# Nanobody mutations at a helical site on an LprI-like domain

A binder for this site must cover nonpolar side chains that lie among acidic and basic ones on a largely helical surface. Burying the former is generally favorable, whereas burying the latter costs hydration that polar partners must repay. The target is a lysozyme inhibitor LprI-like N-terminal domain-containing protein, and the binder is a 116-residue nanobody. Every structure and binding outcome described here is a computational prediction, not a measurement.

Target sequence: MHHQPWIFGLAVTLLLGVGGGSSAARAAPLDCSHIELSEQVDRCAQQDKERADNALNQSYQALLERVHNLYPRSLLQEQEYLGKLKNAQRAWIKYRDSTCVLEAFEVAPGKPAHVTLINRCVTRLSNERSRYLEQLLPQ

Starting nanobody: EVQLVESGGGLVQAGGSLGLSCSASGLTYLALLSGWYRQAPGKQREFVARILGSGGTKYADTVKGRFTISRDNAKNTVYLQMNSLKPEDTAVYYCSSLERYAIDYWGQGTLVTVSS

Folding the sequences together gives this model.
């Protein structure tokens, strides 16, 4: 779609007014330790979900490496473990997504709060899964 | 969605060499594990080789020392170099990819025929 480049024409935008919303100048980074607006709550929940998803991916990838290193001369054992791991992860993803839809049930799907409930649930369950995967096999 | 496309199959004489490639496309493709499988007529699909994102490899005993799997992450492409080919290597070769969501993607297959 259209990605309009925003013109950042002002080096200094200190204004006399109190709540003056700056135009398309450089937006300050989102600070999730100092939330002031409701839309920042929603953006922070999305960032948390993205971080949890990345951590889960890293834990899963690290586990694939441990499987490789644990069974260096047994292709059959490696393949069997990988097969079971894949099936378990696929089932867990289905569980996570269905559970998070259930947790957001009472908020209409078109509302920002619905998405935030999903993102918080996905964050929680994904972090739990990451910890579980990290405990599998010797490190 | 991810699409895998194999290429490089064909007819080759025993003792010859052939290079297969598997190109992946998709908006957010990230392969944690890539592999090659093959299926000869009337037989079950069998494992040939795999490569981890870190570069660790494994091979079926029947191809070890003759086949080499490699990958180019910048091109999202996985390769299978097949040397010292034998008639029993004749098969349809499939590439596969395992994504972070435990989803398997498979290519359409490319036929390799090794004549005696």
């Amino acid at each position: 779609m259209h990605h309009q480049p925003w013109i950042f024409g002002l080096a200094v935008t200190l204004l006399l007014g109190v709540g003056g919303g700056s135009s398309a100048a450089r937006a300050a980074p989102l600070d999730c330790s100092h939330i002031e607006l409701s839309e920042q709550v929603d953006r922070c929940a999305q960032q948390d979900k993205e971080r949890a998803d990345n951590a889960l991916n890293q834990s899963y990838q690290a586990l694939l490496e441990r499987v490789h290193n644990l069974y260096p001369r047994s292709l059959l054992q490696e393949q069997e473990y990988l097969g079971k791991l894949k099936n378990a992860q696929r089932a867990w993803i289905k569980y996570r997504d269905s559970t998070c839809v259930l947790e957001a049930f009472e908020v209409a799907p078109g509302k920002p709060a619905h998405v935030t409930l999903i993102n918080r649930c996905v964050t929680r369950l994904s972090n739990e899964r990451s910890r579980y995967l990290e405990q599998l096999l010797p490190q | 969605e991810v699409q895998l496309v194999e290429s490089g199959g064909g007819l080759v004489q025993a003792g010859g060499s052939l290079g297969l490639s598997c190109s992946a496309s998709g908006l957010t493709y990230l392969a944690l594990l890539s592999g090659w499988y093959r299926q000869a007529p009337g037989k079950q699909r069998e494992f040939v080789a795999r490569i981890l994102g870190s570069g660790g490899t494994k091979y079926a005993d029947t191809v070890k020392g003759r086949f080499t799997i490699s990958r180019d992450n910048a091109k999202n492409t996985v390769y299978l170099q097949m040397n010292s080919l034998k008639p029993e290597d004749t098969a349809v070769y499939y590439c596969s990819s395992l994504e972070r969501y435990a989803i398997d993607y498979w290519g359409q297959g490319t036929l390799v025929t090794v004549s005696s």

Numbering is sequential along each chain and follows no antibody scheme. All mutations are in the binder. Each variant is built on and compared with the working design, the best up to that point.

## The CDR2 and CDR3 contacts

The binder is first altered by Ser54→Gly, and its predicted grip on the target stays about the same. The serine hydrogen-bonds to the target's Glu65, and glycine does so through its backbone, which suggests that the hydroxyl is dispensable here. The starting design is retained.

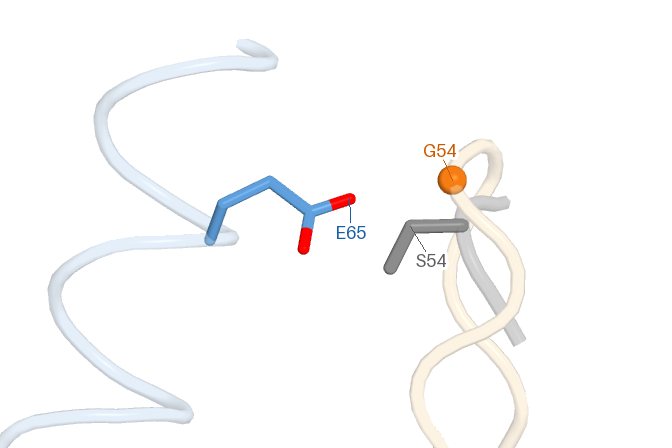
Ser54→Gly beside target Glu65, with the old side chain in gray, the new residue in orange and target residues in blue. Here and below, any dashes link polar atoms that lie close in one sampled model; the text goes by what most predictions agree on, which may be fewer bonds.

For Leu98→Met + Arg100→Ser, the prediction is a setback. Leu98 rests against the target's Lys86, whereas methionine only grazes target Tyr60. Arg100 forms a salt bridge with target Asp53 and lies along Asn57; the short, neutral serine loses the bridge and hardly reaches Asn57. Either change could be responsible, and neither is kept.

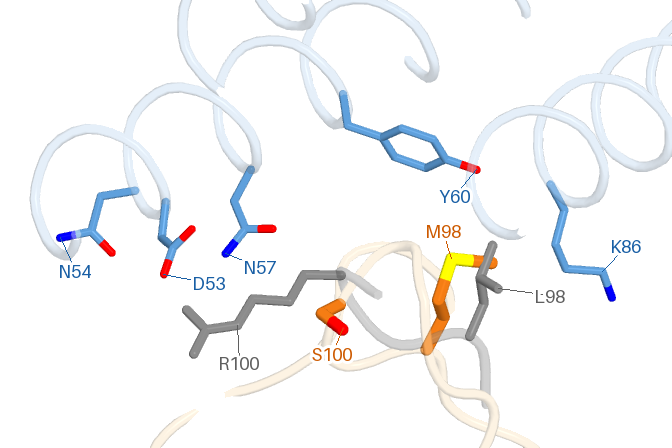
Leu98→Met + Arg100→Ser with target Asp53, Asn54, Asn57, Tyr60 and Lys86.

The computed outcome of Lys58→Trp + Glu99→Ala is no real change in binding. Tryptophan gives up the lysine's salt bridge to target Glu78 and hydrogen bond to the Tyr71 backbone, but spreads over target His68, Tyr71, Pro72 and Leu75. Nonpolar contact may offset the lost polar bonds. Position 99 has little contact in either form, and the working design stands.

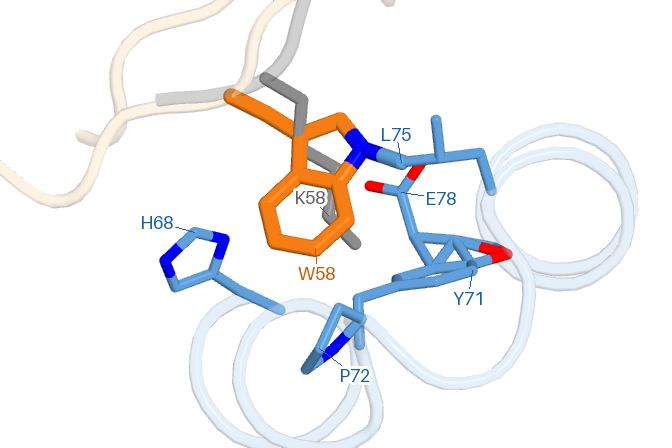
Lys58→Trp with target His68, Tyr71, Pro72, Leu75 and Glu78.

The modeled complex suggests that Gly56→Ala tightens binding. Glycine only skims the target's His68, while alanine settles against it. The binder also gains hydrogen bonds from the Ser54 backbone to target Glu65 and from Arg100 to target Asn54. The added methyl plausibly fills a small gap or steadies CDR2, and Ala56 is carried forward.

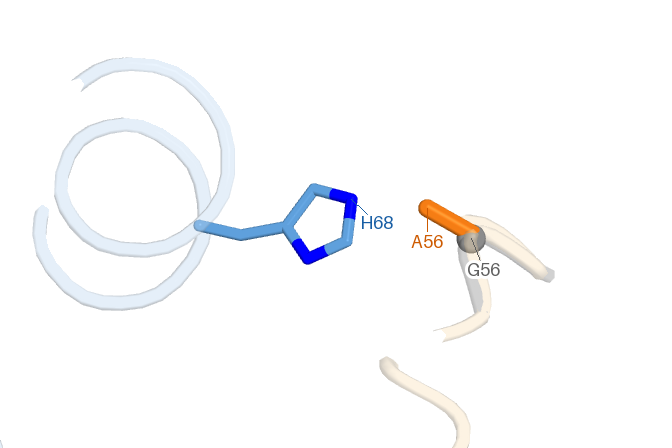
Gly56→Ala beside target His68, with the old binder superimposed on the new pose.

Under Ser54→Gly + Leu98→Ile, predicted binding is far worse. In the working design, Ser54 bonds to target Glu65 and Leu98 sits among target Tyr60, Leu64 and Lys86. The variant yields no reliable placement, so its contacts cannot be interpreted, and it is dropped. The earlier tolerance of Gly54 casts suspicion on the isoleucine.

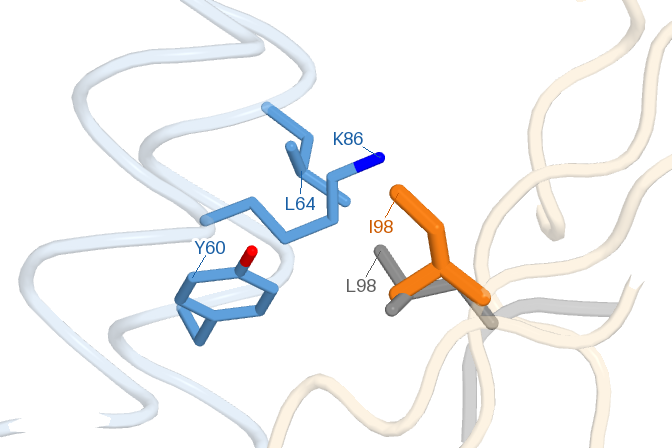
Leu98→Ile with target Tyr60, Leu64 and Lys86.

## The Glu78 region and the Asp53–Tyr60 face

The binder is altered by Arg50→Leu + Lys58→Ile, and its modeled grip is greatly loosened. Both original residues form salt bridges with the target's Glu78, and Lys58 also bonds to the backbone at target His68 and Tyr71. Aliphatic side chains can do neither. The variant cannot be placed with confidence and is set aside; leaving Glu78 without a countercharge is one plausible cause.

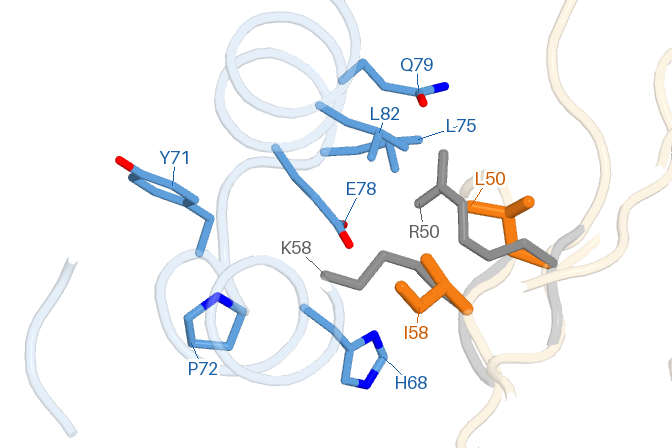
Arg50→Leu + Lys58→Ile superimposed on the earlier design's pose, near target His68, Tyr71, Leu75 and Glu78.

Gly53→Arg + Arg100→Ala amounts to a predicted setback. The new arginine reaches the target's Gln61, but neighboring Ser54 loses its backbone bond to target Glu65. Alanine forfeits the bonds that Arg100 makes to target Asp53 and Asn54. The decline echoes that with Ser100, although the accompanying mutation may contribute in each case. The pair is not adopted.

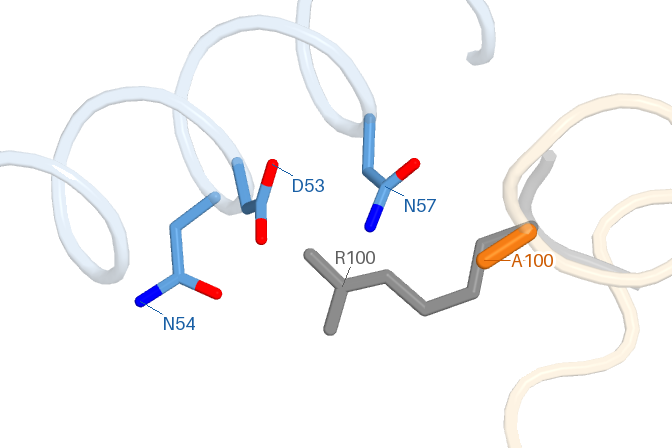
Arg100→Ala with target Asp53, Asn54 and Asn57.

The outcome of Leu98→Ile alone is a large predicted loss of binding. Leucine contacts the target's Tyr60, Leu64 and Lys86, while its isomer leaves no dependable model of the complex. Because the two are similarly hydrophobic, shape is the likely issue: isoleucine branches next to the backbone, which may disturb CDR3 or its fit. Leu98 stays, and this mutation could by itself explain the earlier result with Gly54.

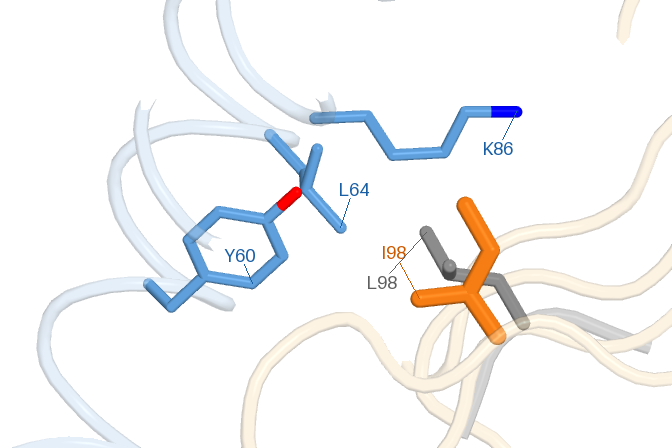
The single mutation Leu98→Ile amid target Tyr60, Leu64 and Lys86.

Modeling suggests that Leu98→Trp + Ala102→Gln loosens binding severely. Tryptophan touches the same target residues as leucine. Glutamine meets target Ile93 but loses the alanine's contacts with Tyr60 and Gln89 and its backbone bond to Arg90, while the binder's Tyr101 picks up new neighbors. The added bulk at either position may force CDR3 to rearrange. Both mutations are discarded.

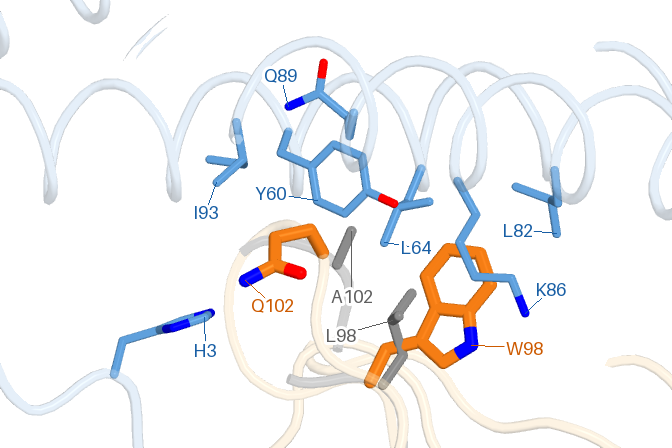
Leu98→Trp + Ala102→Gln with target Tyr60, Leu64, Lys86, Gln89 and Ile93.

Under Leu33→Ile + Arg50→Gly, computed binding is worse. In CDR1, position 33 trades a marginal contact with target Leu82 for a firmer one with Leu64. Glycine at 50 makes no lasting contact, removing a salt bridge to target Glu78. The lost bridge may outweigh the new contact, and the working design is unchanged.

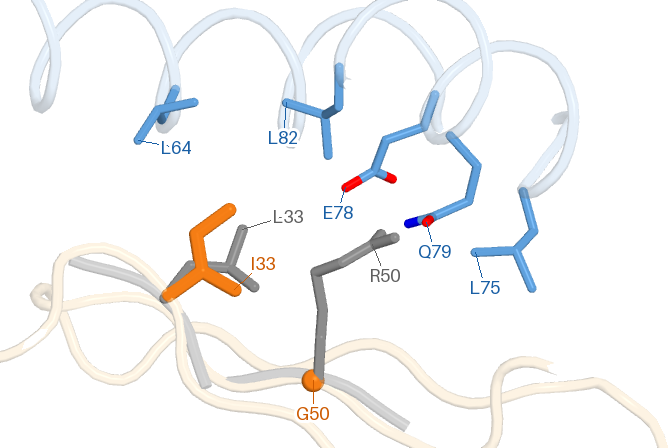
Leu33→Ile + Arg50→Gly with target Leu64, Leu75, Glu78 and Leu82.

The binder is altered by Leu33→Arg + Arg100→Trp, and its expected grip is sharply weakened. No trustworthy arrangement of the complex emerges. The mutations introduce a charge at a position near the target's nonpolar Leu82 and remove the charge that pairs with target Asp53. Either could be unfavorable, and neither is retained.

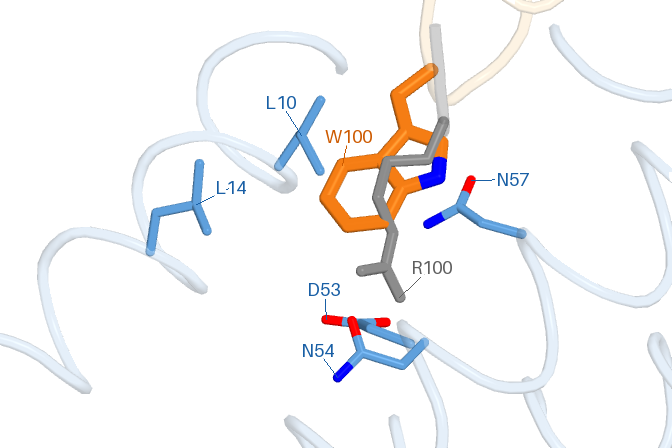
Arg100→Trp with target Asp53, Asn54 and Asn57, along with Leu10 and Leu14.

## The central helix and its flanks

For Leu32→Tyr + Lys58→Arg, the prediction is an improvement. Tyrosine keeps the leucine's contacts with target Tyr60, Gln61 and Leu64 and extends to Asn57. Arginine preserves the salt bridge to target Glu78 and adds hydrogen bonds to the His68 side chain and Pro72 backbone, in place of one to Tyr71. The broader ring and the guanidinium group may both help, and both enter the working design.

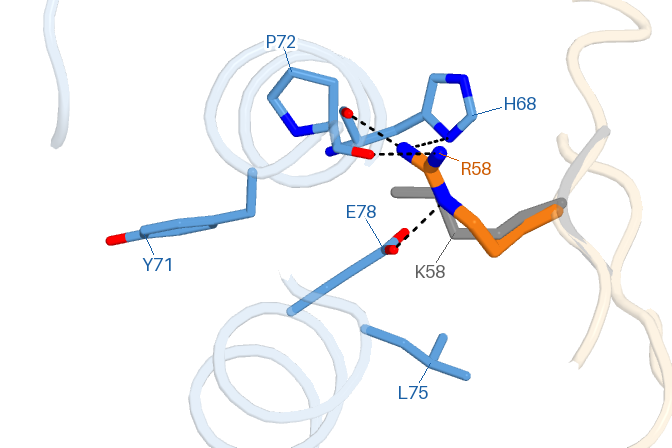
Lys58→Arg with target His68, Tyr71, Pro72, Leu75 and Glu78.

The modeled outcome of Leu98→Ile + Ala102→Glu is a large loss of binding. The binder shifts on the target, and isoleucine merely brushes target Tyr60 instead of lying against Leu64 and Lys86. Glutamate gains a salt bridge with target Arg90 and touches Ile93, but abandons the alanine's contacts with Tyr60, Lys86 and Gln89. The new charge pair does not rescue an Ile98 design, and the variant is dropped.

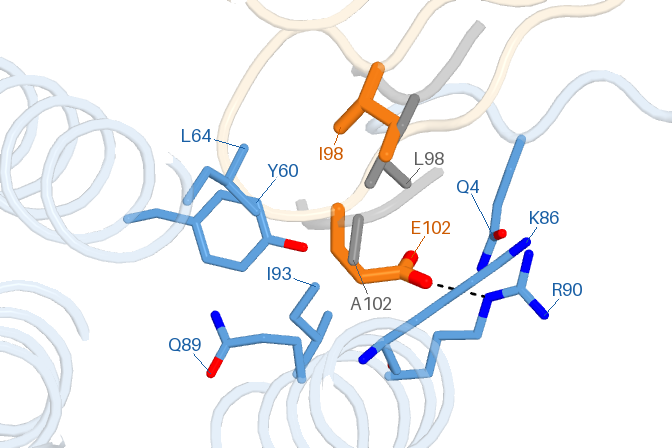
Leu98→Ile + Ala102→Glu with target Tyr60, Leu64, Lys86, Gln89, Arg90 and Ile93.

The modeled complex suggests that Glu99→Leu loosens binding. Glutamate only grazes the target's Tyr60, and leucine has no persistent partner, so direct contacts do not explain the result. An indirect effect is possible, since the binder's Tyr32 loses contact with target Tyr60 and Ala102 with target Lys86. Glu99 remains in the working design.

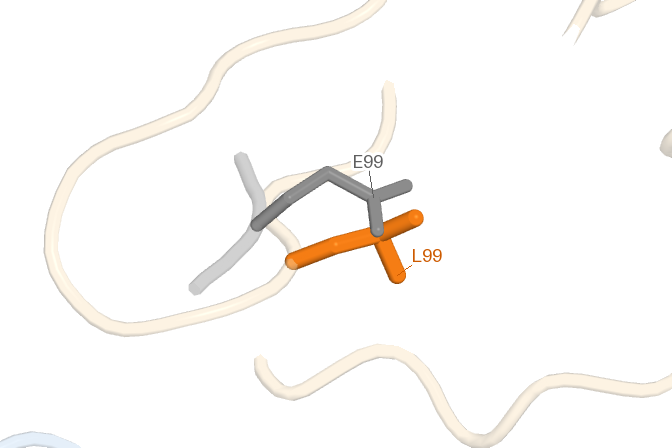
Glu99→Leu, with no target residue near enough to be drawn.

Under Ala31→Pro + Tyr32→Phe, predicted binding is better. Phenylalanine covers the same target residues as tyrosine, Asn57, Tyr60, Gln61 and Leu64, so the hydroxyl appears unnecessary. Position 31 has no steady contact before or after. The contacts leave the gain unexplained, though proline may stiffen CDR1 and phenylalanine may be easier to bury. Both are carried forward.

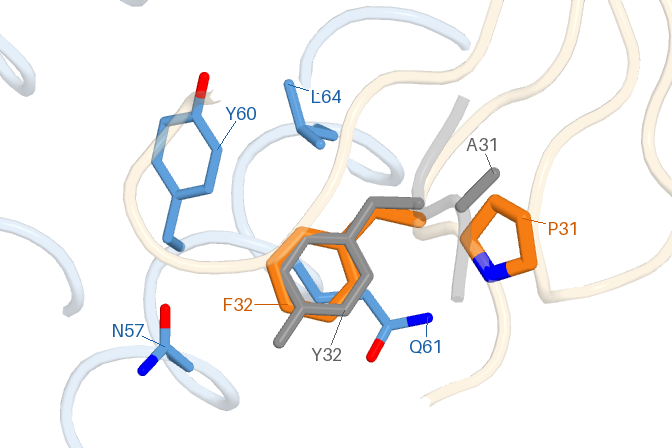
Ala31→Pro + Tyr32→Phe with target Asn57, Tyr60, Gln61 and Leu64.

The binder is altered by Phe32→Ser + Leu98→Asp, and its computed grip is loosened. Serine still touches the target's Tyr60 and hydrogen-bonds to Gln61, and aspartate bonds to Tyr60, but both positions lose contact with target Leu64. CDR2 also loses backbone bonds to target Glu65. The new hydrogen bonds seem a poor exchange for nonpolar cover, and the pair is not kept.

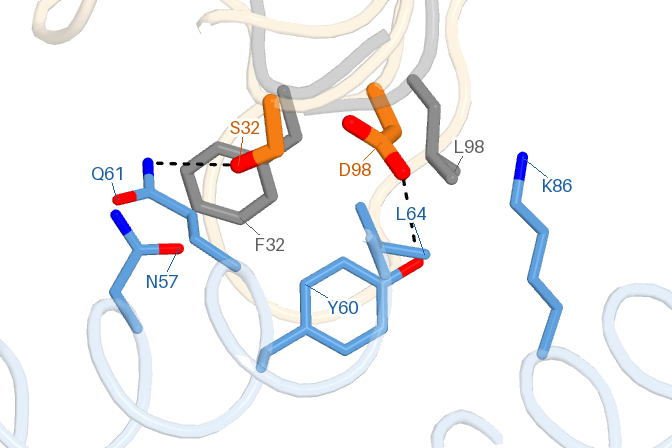
Phe32→Ser + Leu98→Asp with target Asn57, Tyr60, Gln61, Leu64 and Lys86.

Leu52→Phe + Glu99→Leu amounts to a predicted improvement. Phenylalanine retains the contacts with target Glu65 and His68 and adds Leu64. Nearby, the binder's Arg50 gains contact with target Leu82, while Ala56 loses its contact with His68. Leu99 hardly touches the target and was unfavorable alone in an earlier background, so the ring is the likelier source of the gain. Both mutations are adopted.

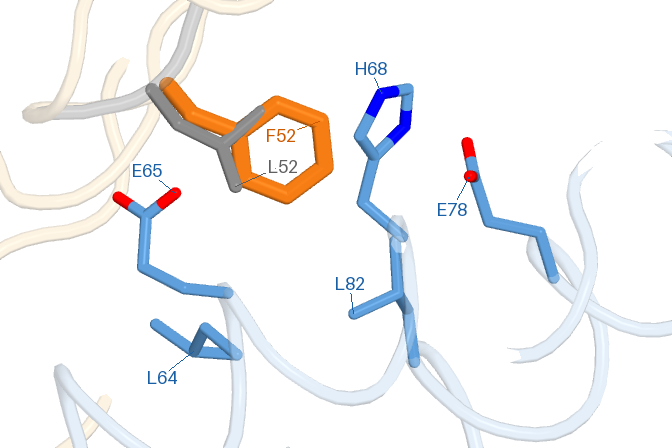
Leu52→Phe with target Leu64, Glu65, His68, Glu78 and Leu82.

The predicted outcome of Arg58→Lys + Ala102→Gly is a large loss of binding. Lysine keeps the salt bridge to target Glu78 but no longer engages His68 or Pro72. Glycine makes a backbone bond to target Arg90 yet loses the alanine's close fit against Tyr60, Lys86, Gln89 and Arg90, and may make CDR3 more flexible. The two effects cannot be separated, and the working design stands.

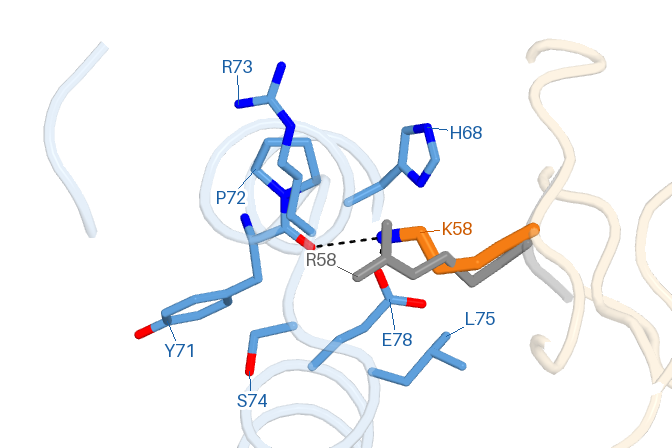
Arg58→Lys with target His68, Tyr71, Pro72, Leu75 and Glu78.

## The complete interface

The best design overall carries Ala31→Pro + Leu32→Phe + Leu52→Phe + Gly56→Ala + Lys58→Arg + Glu99→Leu. It is predicted to bind far better than the starting nanobody, and its interface is modeled with confidence.

Final sequence: EVQLVESGGGLVQAGGSLGLSCSASGLTYLPFLSGWYRQAPGKQREFVARIFGSGATRYADTVKGRFTISRDNAKNTVYLQMNSLKPEDTAVYYCSSLLRYAIDYWGQGTLVTVSS

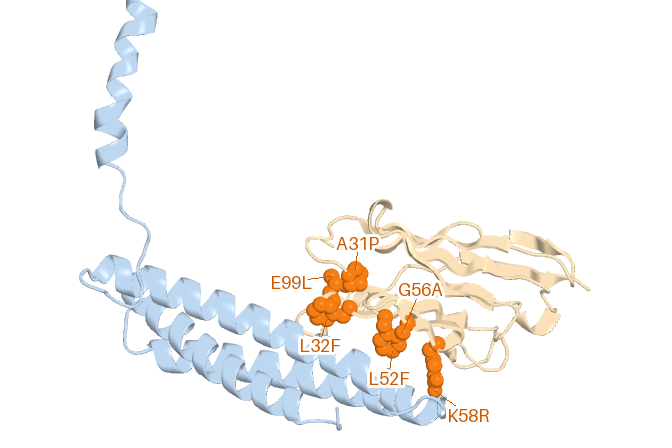
The final complex, with the target in pale blue, the binder in pale orange and side chains that differ from the start as orange spheres.

At the center, the predictions favor nonpolar cover for the target's Tyr60, Leu64 and His68, supplied by aromatic rings at binder positions 32 and 52 and by leucine at 98. Small residues suit the tight spots: alanine at 102, against target Tyr60, Lys86, Gln89 and Arg90, and alanine at 56, although its direct contact does not persist.

Around this center, they favor complementary charges. The binder's Arg50 and Arg58 pair with target Glu78, with Arg58 also bonding to the Tyr71–Pro72 backbone, and Arg100 pairs with target Asp53. Asp104 meeting target Lys86, Tyr101 spanning target Asp53 to Ile93, and framework Phe47 covering target Leu75 also contribute contacts, but are never varied. The binder's backbone at 53 and 54 serves target Glu65.

The clearest change to avoid is isoleucine at 98. Predicted binding also falls in every variant that otherwise replaces Leu98, or that replaces Arg50, Arg100 or Ala102, though each of these carries a second mutation. Overall, the predictions favor broader nonpolar contact over the central helix, with the fit of CDR3 and the flanking charge pairs preserved.